# Nanobody substitutions against a Puniceicoccales flavodoxin-like protein

The target was a flavodoxin-like domain-containing protein from Puniceicoccales, and the binder was a nanobody (VHH) of 121 residues.

Target sequence: MNNSVRPLDIIFGTVTGNAQALAERFSDQCDQLNIPCTLTAAEDWAMESFGVTGRNTVLIFSTWGDGEPPDDAIEFCETLYDQKLPVSHLHYAVVALGDSAYDDFCGCGRRLDDALSNAGATRIMDRVELDVDFDDGFDAWMESFFELRSLQQLSTVTTNQVG

Starting nanobody: QVQLVETGGGLVQPGGSLRLSCTASGYTSDDDMLNWVRQAPGKGLEWLSGILVASGKEYYVDSVKGRFTISRDNAKNTLYLQMNSLQPDDTAVYFCARWPTKASSGKRSYWGQGTQVTVSS

Folding the sequences together gives this model.
Amino acid sequence: MNNSVRPLDIIFGTVTGNAQALAERFSDQCDQLNIPCTLTAAEDWAMESFGVTGRNTVLIFSTWGDGEPPDDAIEFCETLYDQKLPVSHLHYAVVALGDSAYDDFCGCGRRLDDALSNAGATRIMDRVELDVDFDDGFDAWMESFFELRSLQQLSTVTTNQVG
Amino acid sequence: QVQLVETGGGLVQPGGSLRLSCTASGYTSDDDMLNWVRQAPGKGLEWLSGILVASGKEYYVDSVKGRFTISRDNAKNTLYLQMNSLQPDDTAVYFCARWPTKASSGKRSYWGQGTQVTVSS
Repeated sequence: MNNSVRPLDIIFGTVTGNAQALAERFSDQCDQLNIPCTLTAAEDWAMESFGVTGRNTVLIFSTWGDGEPPDDAIEFCETLYDQKLPVSHLHYAVVALGDSAYDDFCGCGRRLDDALSNAGATRIMDRVELDVDFDDGFDAWMESFFELRSLQQLSTVTTNQVG
Repeated sequence: QVQLVETGGGLVQPGGSLRLSCTASGYTSDDDMLNWVRQAPGKGLEWLSGILVASGKEYYVDSVKGRFTISRDNAKNTLYLQMNSLQPDDTAVYFCARWPTKASSGKRSYWGQGTQVTVSS
């Protein structure tokens, strides 16, 4: 049986536990579908591991205050914002959580997405921005992710969005 | 704290075989993925193969599928990579790594120091 697959790194940054719960739910689905994945809080991620090719990355990040990273994810985010890591080989997607009652809705996830894109990384799905009622949107995002992954066996992973 | 030590590298002729070993010491978990990664001279790190500790499911990058086999011996806390039909392009430093599959307290990625494999006539 062909077990060829890109492993998935799931990294989360959370304020009240919501991003962690979504990341755990996503990890459980990956396990059920035989997608090898890791699951790591941003504060525990060894940044040199981004040097490894042949992997997909999914970032699931909450936003705090006026667009700030969660406290425990500040160093992770600032390292990527600094644009000095060689991440152009990454294939990634961002799930951003926010609260539209505050300024700079989903600002943390948006800036992570911008930083990776500006560094030349390849977006495998458009960023999704989820408000406080995030469950249905996240489920739809997961369905899209797994549908896209099924198609990737036929082509190079990209999110080439042509109208 | 986990320490990983790779052994079994060396010089081999094209078409030859080697078996790499990676022995872990310290606390380990059934929630890990065990992996082989290589770095060829002047190149980046390339993931090659992994095995889930809990289920035993094995995974390979296309370029080594059919030539390399990952396995483990739970009793010896040892991960193996059997490499057959080796070619000069397989020349690299080979690393083992343990990566967490669940977010729980104290889970980190651990890497060995690497073992050199040289394929040359």

The site spanned target strand residues Phe12, Thr38 and Leu39, together with loops near the N-terminus, around Pro36 and from Gly51 to Arg55. The starting nanobody met the strands with CDR3 and the Pro36 loop with CDR1 and CDR2, while its framework residues Leu45 and Trp47 made backbone hydrogen bonds to target Thr53. Numbering is sequential along each chain and follows no antibody scheme.

All structures and binding effects were computed, and none was tested by experiment. Each step made one substitution in the incumbent, the best design up to that point.

## Step 1: L52I

Binder Leu52, in CDR2, had no lasting contact with the target. The L52I variant was predicted to bind far more tightly than the starting design and became the incumbent.

Ile52 found no steady partner either, but binder Met33 now rested against target Thr38. Isoleucine branches closer to the backbone than leucine and may have helped arrange the neighboring side chains, an indirect effect that the contacts only partly explain.

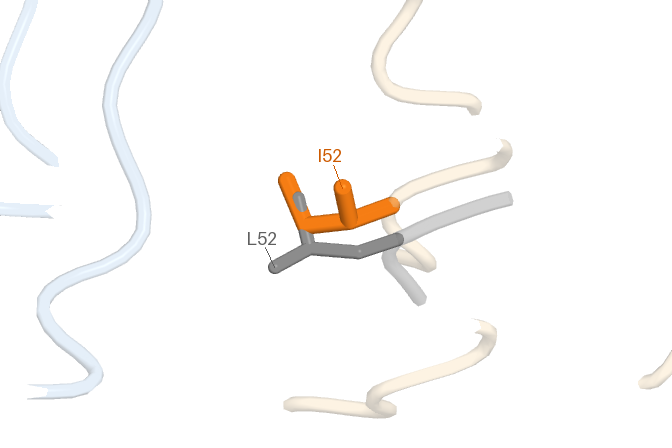
L52I, with the old side chain gray and the new one orange; target residues, blue in the close-ups, are too distant to appear here. Each close-up shows one of several predicted models, with close polar atoms joined by dashes; a bond that most other predictions lack is treated as absent in the text.

## Step 2: G106K

Binder Gly106, in CDR3, grazed target Asp44. The modeled outcome of G106K was a loss of binding, so glycine stayed.

Despite its complementary charge, Lys106 also only grazed Asp44, and a salt bridge between binder Lys102 and target Asp28 disappeared. Glycine permits backbone shapes that other residues disfavor, so replacing it may have shifted the loop.

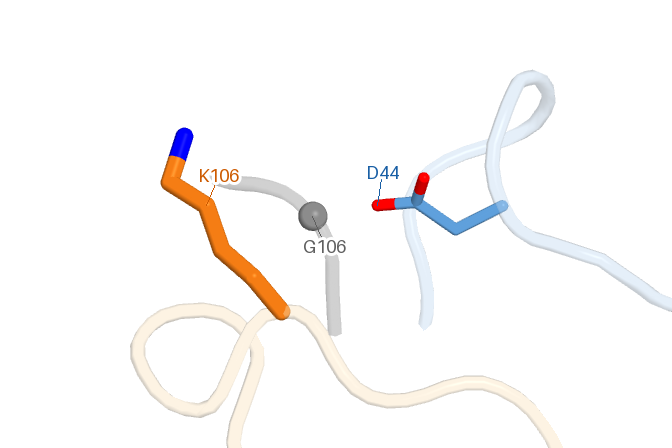
G106K beside target Asp44.

## Step 3: S109P

Binder Ser109, late in CDR3, lightly touched target Asp44, Ala46 and Ser49. Against the incumbent, S109P won on predicted affinity and was carried forward with L52I.

Pro109 lay against target Trp45 and Ala46. Binder Asn35 also gained a hydrogen bond to target Arg55, and binder Arg108 settled against target Asp44. The proline ring probably suited this nonpolar patch better than a hydroxyl did, and its restricted backbone may have steadied CDR3.

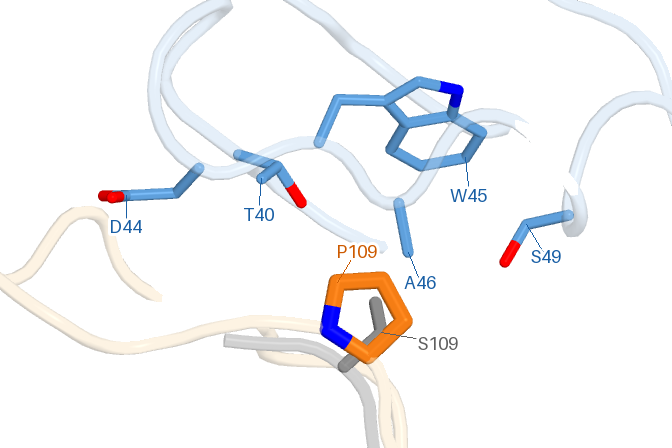
S109P with target Thr40, Asp44, Trp45, Ala46 and Ser49.

## Step 4: Y59L

Binder Tyr59, in CDR2, rested on target Pro36. The Y59L substitution sharply reduced predicted affinity and was dropped.

The variant could not be placed reliably on the target, leaving its contacts unknown. Aromatic rings often stack favorably on proline, and leucine, although hydrophobic, presumably could not replace that flat face.

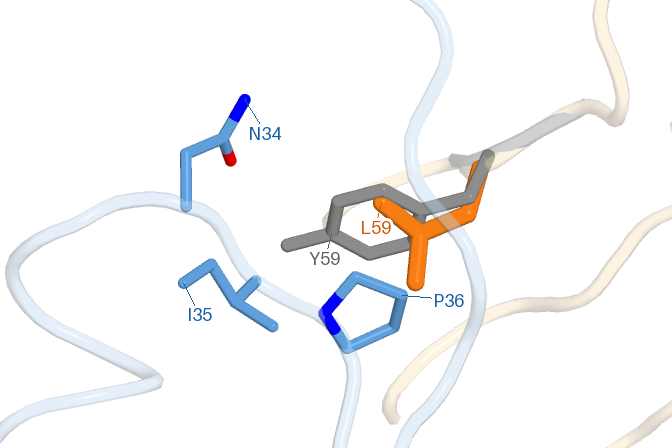
Y59L laid onto the incumbent's pose, with target Asn34, Ile35 and Pro36.

## Step 5: W99H

Binder Trp99, in CDR3, lay against target Thr38, Val52 and Arg55. The W99H variant was predicted to bind far more weakly, and tryptophan stayed.

His99 kept the contact with target Thr38, reached Trp45 and hydrogen-bonded to Ser49, but no longer engaged Val52 or Arg55. The new hydrogen bond apparently did not compensate for putting a more polar ring in a partly hydrophobic setting.

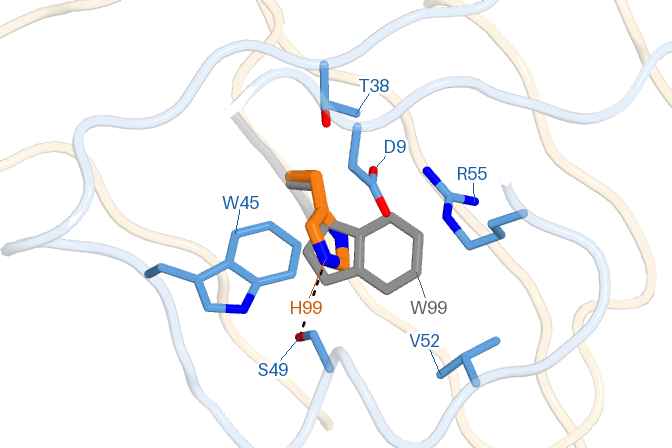
W99H among target Asp9, Thr38, Trp45, Ser49, Val52 and Arg55.

## Step 6: Y59R

Y59R replaced the binder's CDR2 tyrosine, which lay on target Pro36, with a long, positively charged side chain. The computed outcome was a large loss of binding, and the incumbent stood.

No dependable binding arrangement emerged. With both leucine and arginine faring poorly, the likeliest reading was that this position needed tyrosine's ring, and that neither hydrophobicity nor reach sufficed.

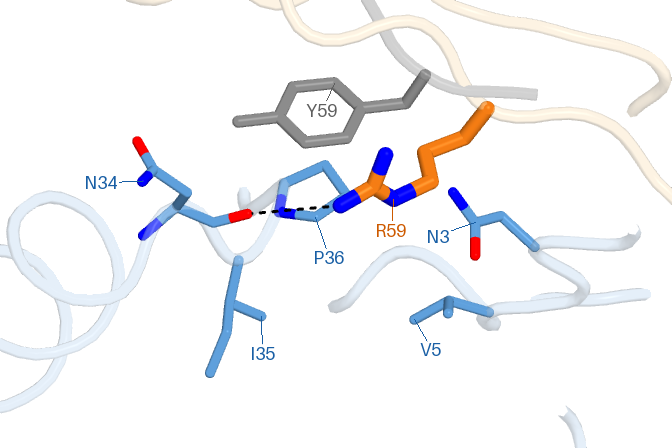
Y59R near target Asn3, Val5, Asn34, Ile35 and Pro36.

## Step 7: I52Y

In the incumbent, binder Ile52 of CDR2 just reached target Cys37. The I52Y variant lost heavily on predicted affinity, so isoleucine was retained.

Tyr52 made more direct contact, leaning on target Pro36 and hydrogen-bonding to the backbone of Cys37. However, binder Met33 lost its packing against target Pro7 and Thr38, and binder Asn35 lost its bond to target Arg55. The bulky ring seemed to gain its own contacts at its neighbors' expense.

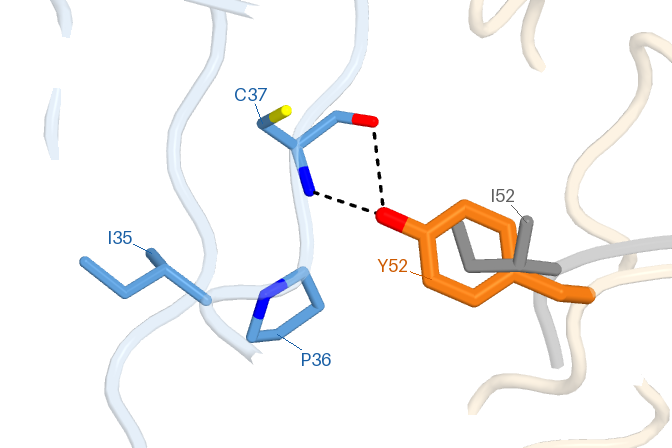
I52Y beside target Ile35, Pro36 and Cys37.

## Step 8: S105Y

Binder Ser105, in CDR3, made glancing contact with target Asp44. The S105Y substitution greatly reduced modeled affinity and was not kept.

Tyr105 had no stable partner on the target, and the hydrogen bond from binder Asn35 to target Arg55 was lost. A large ring here may have disturbed the loop while adding no useful contact surface.

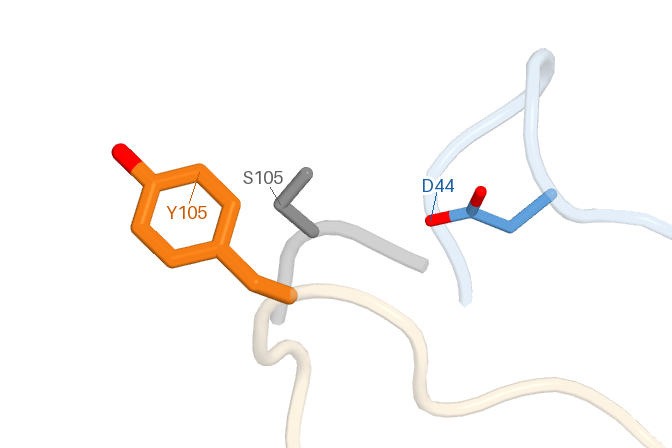
S105Y beside target Asp44.

## Step 9: A103V

Binder Ala103, in CDR3, nestled against target Phe12 and Leu39. The A103V variant was expected to bind much more weakly than the incumbent, and alanine stayed.

The variant's position on the target was uncertain, so no clash could be identified. Valine suits these hydrophobic partners chemically, which suggested a problem of size: there may have been room for little more than a methyl group.

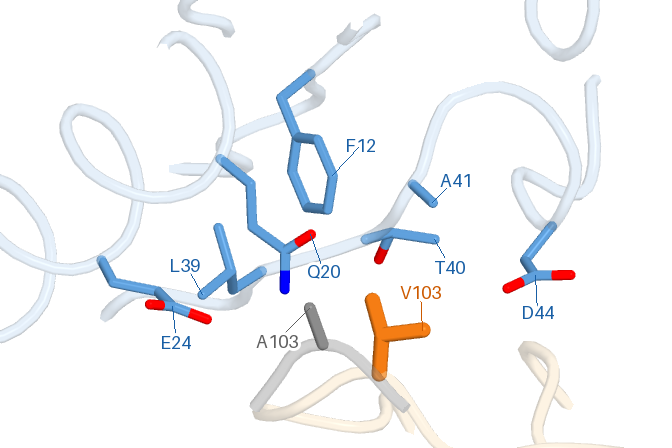
A103V laid onto the incumbent's pose, with target residues including Phe12, Gln20, Glu24 and Leu39.

## Step 10: N35H

Binder Asn35, in CDR1, hydrogen-bonded to target Arg55. The predicted result of N35H was a steep loss of binding, leaving the incumbent unchanged.

The modeled complex was too uncertain to assign contacts. Asparagine's compact amide can accept a hydrogen bond from arginine, and the larger histidine ring may have been unable to present an acceptor in the same place.

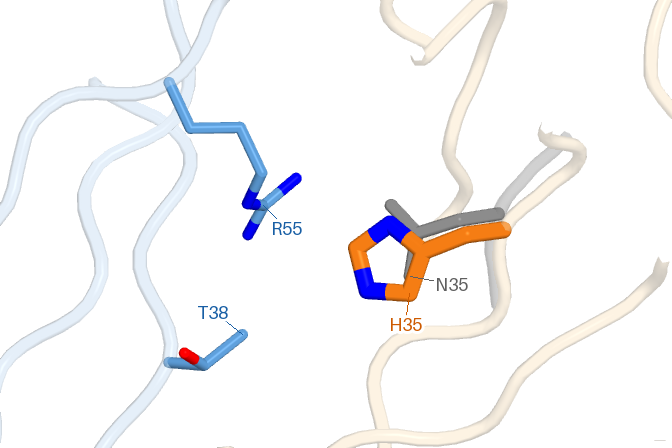
N35H with target Thr38 and Arg55.

## Step 11: P100H

Binder Pro100, in CDR3, formed a backbone-to-backbone hydrogen bond with target Leu39. The P100H variant fell far behind the incumbent on computed affinity and was set aside.

His100 only brushed target Thr38 and Leu39, and the backbone bond was gone. Binder Met33, Asn35 and Arg108 also lost their respective contacts with target Thr38, Arg55 and Asp44. Proline had probably held the loop in a shape that pointed its carbonyl at the target strand.

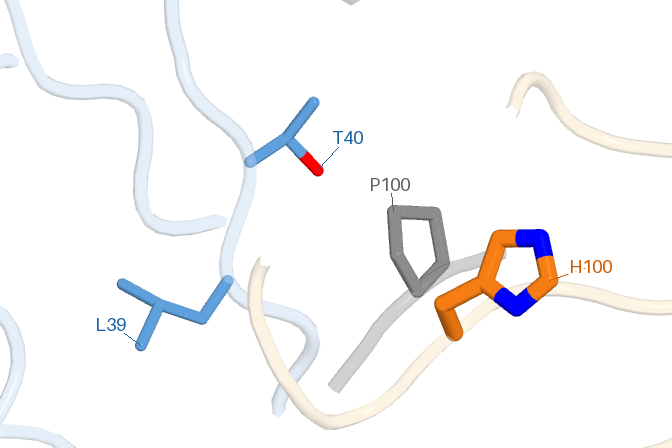
P100H beside target Leu39 and Thr40.

## Step 12: K107S

Binder Lys107, in CDR3, had marginal contact with target Thr40 and Asp44. The K107S substitution enhanced predicted affinity, making L52I/K107S/S109P the incumbent.

Ser107 touched the same residues just as lightly, so the contacts did not explain the gain. A short side chain may simply have been easier to accommodate than a long, flexible one that formed no salt bridge with the target.

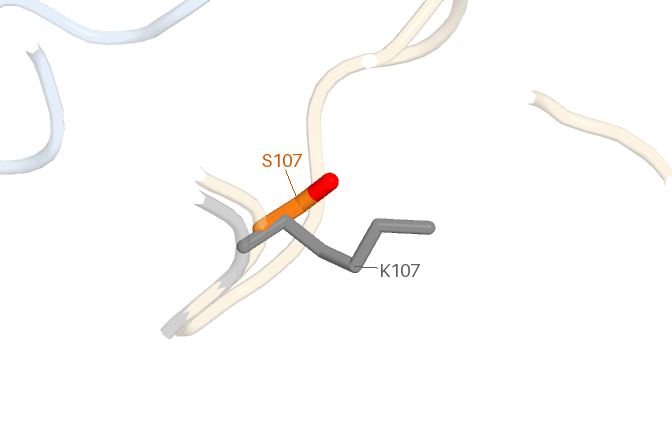
K107S, with no target residue near enough to be drawn.

## Step 13: K102D

Binder Lys102, in CDR3, only skimmed target Leu39 in this incumbent. The charge-reversed K102D variant was predicted to bind far more weakly, and lysine stayed.

No trustworthy placement was obtained. Lys102 had paired with target Asp28 in an earlier incumbent, so aspartate may have been repelled by nearby acidic residues, although this remained conjecture.

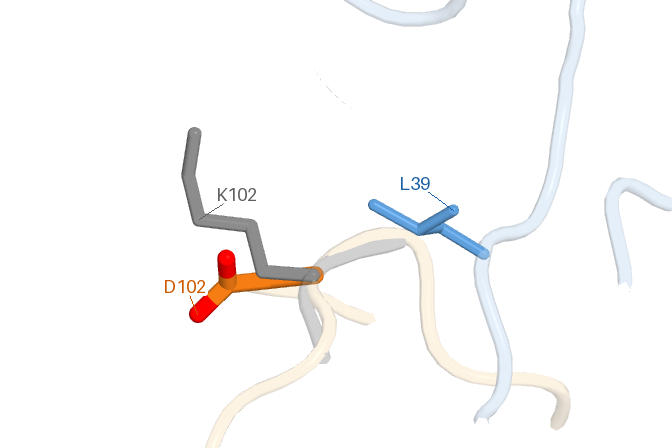
K102D beside target Leu39.

## Step 14: A103V

A103V was tried again, now in a design carrying K107S, where binder Ala103 still sat against target Phe12 and Leu39. The modeled outcome was a large loss of binding, and alanine was retained.

This time Val103 could be placed and contacted both residues, but binder Trp99 lost its packing against target Ser49. That was consistent with a tight space in which valine fitted only by displacing another part of CDR3.

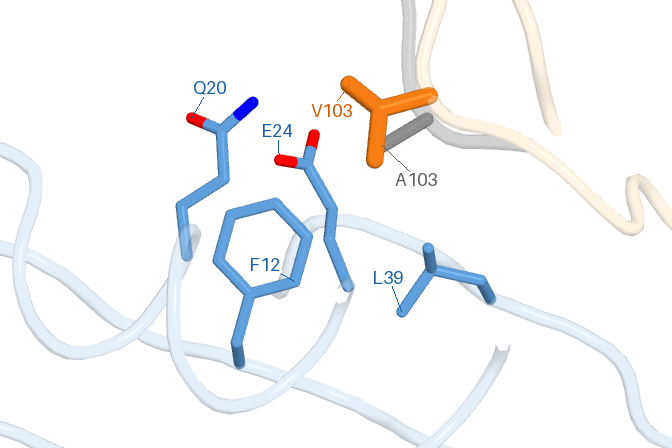
A103V with target Phe12, Gln20, Glu24 and Leu39.

## Step 15: W99Q

Binder Trp99 of CDR3 now contacted target Thr38, Trp45, Ser49, Val52 and Arg55, and also hydrogen-bonded to Ser49. Against the incumbent, W99Q lost on predicted affinity and was not adopted.

Gln99 remained against target Thr38 and hydrogen-bonded to Asp9 and Arg55, while binder Trp111 lost its packing against target Ser49. These polar bonds may explain why the setback was milder than with histidine, but they apparently could not replace a hydrophobic ring.

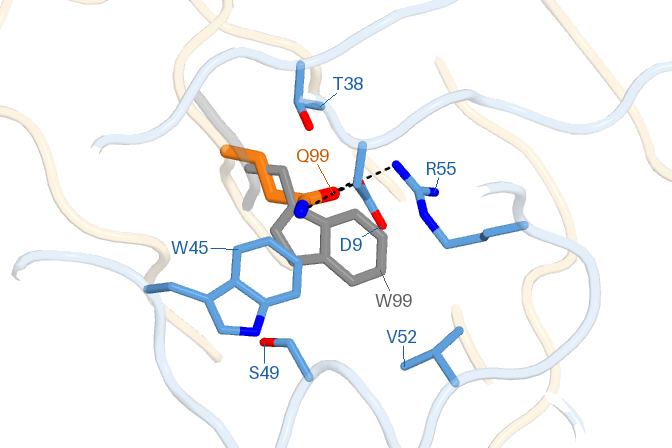
W99Q among target Asp9, Thr38, Trp45, Ser49, Val52 and Arg55.

## Step 16: T101Y

Binder Thr101, in CDR3, lay within light reach of target Ser27, Cys37, Thr38 and Leu39. The T101Y substitution severely reduced computed affinity, so threonine stayed.

How the variant would sit on the target was unresolved. Faint contacts on several sides may have marked an enclosed space, with too little room for tyrosine.

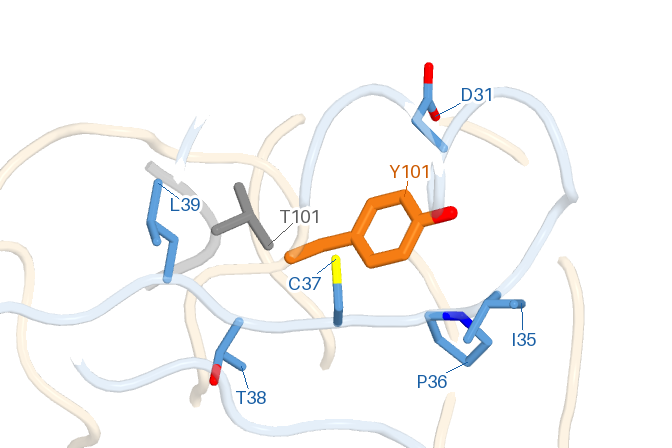
T101Y near target Asp31 and the stretch from Ile35 to Leu39.

## Step 17: W99F

W99F put a smaller aromatic ring in place of binder Trp99, which contacted target Thr38, Trp45, Val52 and Arg55 and both touched and hydrogen-bonded to Ser49. The variant was predicted to bind more tightly and became the incumbent.

Phe99 fitted against target Asp9, Thr38, Trp45 and Ser49, giving up the hydrogen bond and the contacts with Val52 and Arg55. Alongside histidine and glutamine, this suggested that a well-fitting hydrophobic ring mattered more here than hydrogen bonding or maximum size.

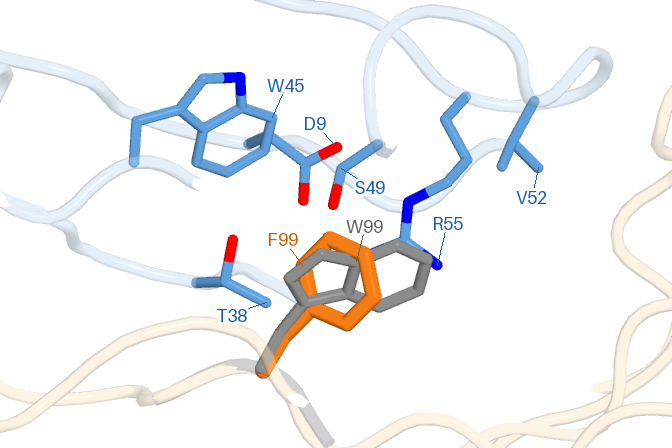
W99F among target Asp9, Thr38, Trp45, Ser49, Val52 and Arg55.

## Step 18: S107N

Binder Ser107, in CDR3, brushed target Thr40 and Asp44. The predicted outcome of S107N was no real change in binding, and the incumbent kept serine.

Asn107 made the same faint contacts, while the backbone of binder Gly106 gained a hydrogen bond to target Asp44 without evident benefit. Either small polar side chain seemed acceptable here.

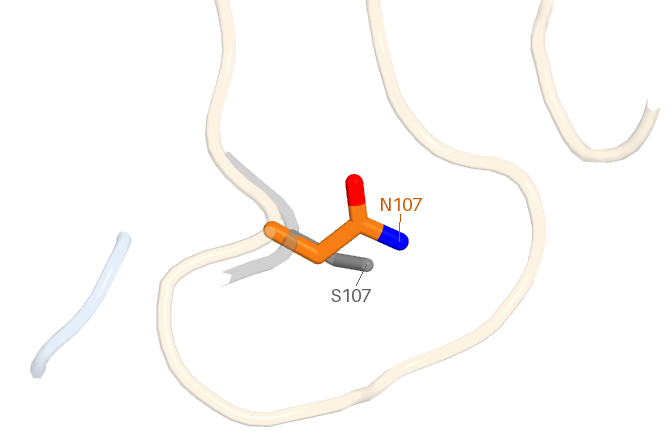
S107N, with no target residue near enough to be drawn.

## The design carrying L52I/W99F/K107S/S109P

The best design overall was the step 17 variant. It was predicted to bind far better than the start, and its interface was modeled with confidence.

Final nanobody: QVQLVETGGGLVQPGGSLRLSCTASGYTSDDDMLNWVRQAPGKGLEWLSGIIVASGKEYYVDSVKGRFTISRDNAKNTLYLQMNSLQPDDTAVYFCARFPTKASSGSRPYWGQGTQVTVSS

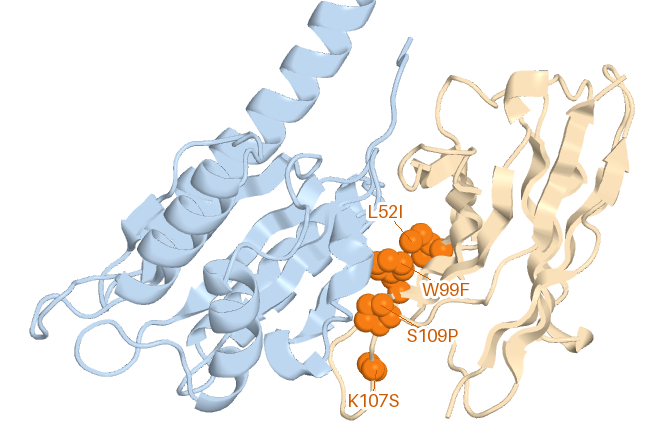
The whole final complex, with the target pale blue, the binder pale orange and the L52I/W99F/K107S/S109P side chains as orange spheres.

## What this target wants from a binder

Along the target's strands and the adjoining Trp45 patch, the predictions favored a closely fitted CDR3. That meant binder Phe99 against target Asp9, Thr38, Trp45 and Ser49, binder Pro100 bonded to the backbone of target Leu39, a small binder Ala103 against target Phe12 and Leu39, and binder Pro109 on target Trp45 and Ala46. Binder position 107 did best with a small, neutral polar residue.

Around target Pro36, they favored the binder's aromatic Tyr59 and compact, branched Ile52, with Met33 alongside. Binder Asn35 supplied an amide for target Arg55. Framework residues Val37, Leu45, Trp47 and Trp111 covered the target's Gly51 to Arg55 loop, including backbone bonds to Thr53, but were never varied, so their preferences remained untested.

The predictions disfavored added bulk at binder positions 35, 52, 101, 103, 105 and 106, histidine or glutamine at 99, an acidic residue at 102, and the loss of Tyr59 or Pro100. New hydrogen bonds did not by themselves improve modeled binding, and the substitutions that were favored left the surrounding contacts intact.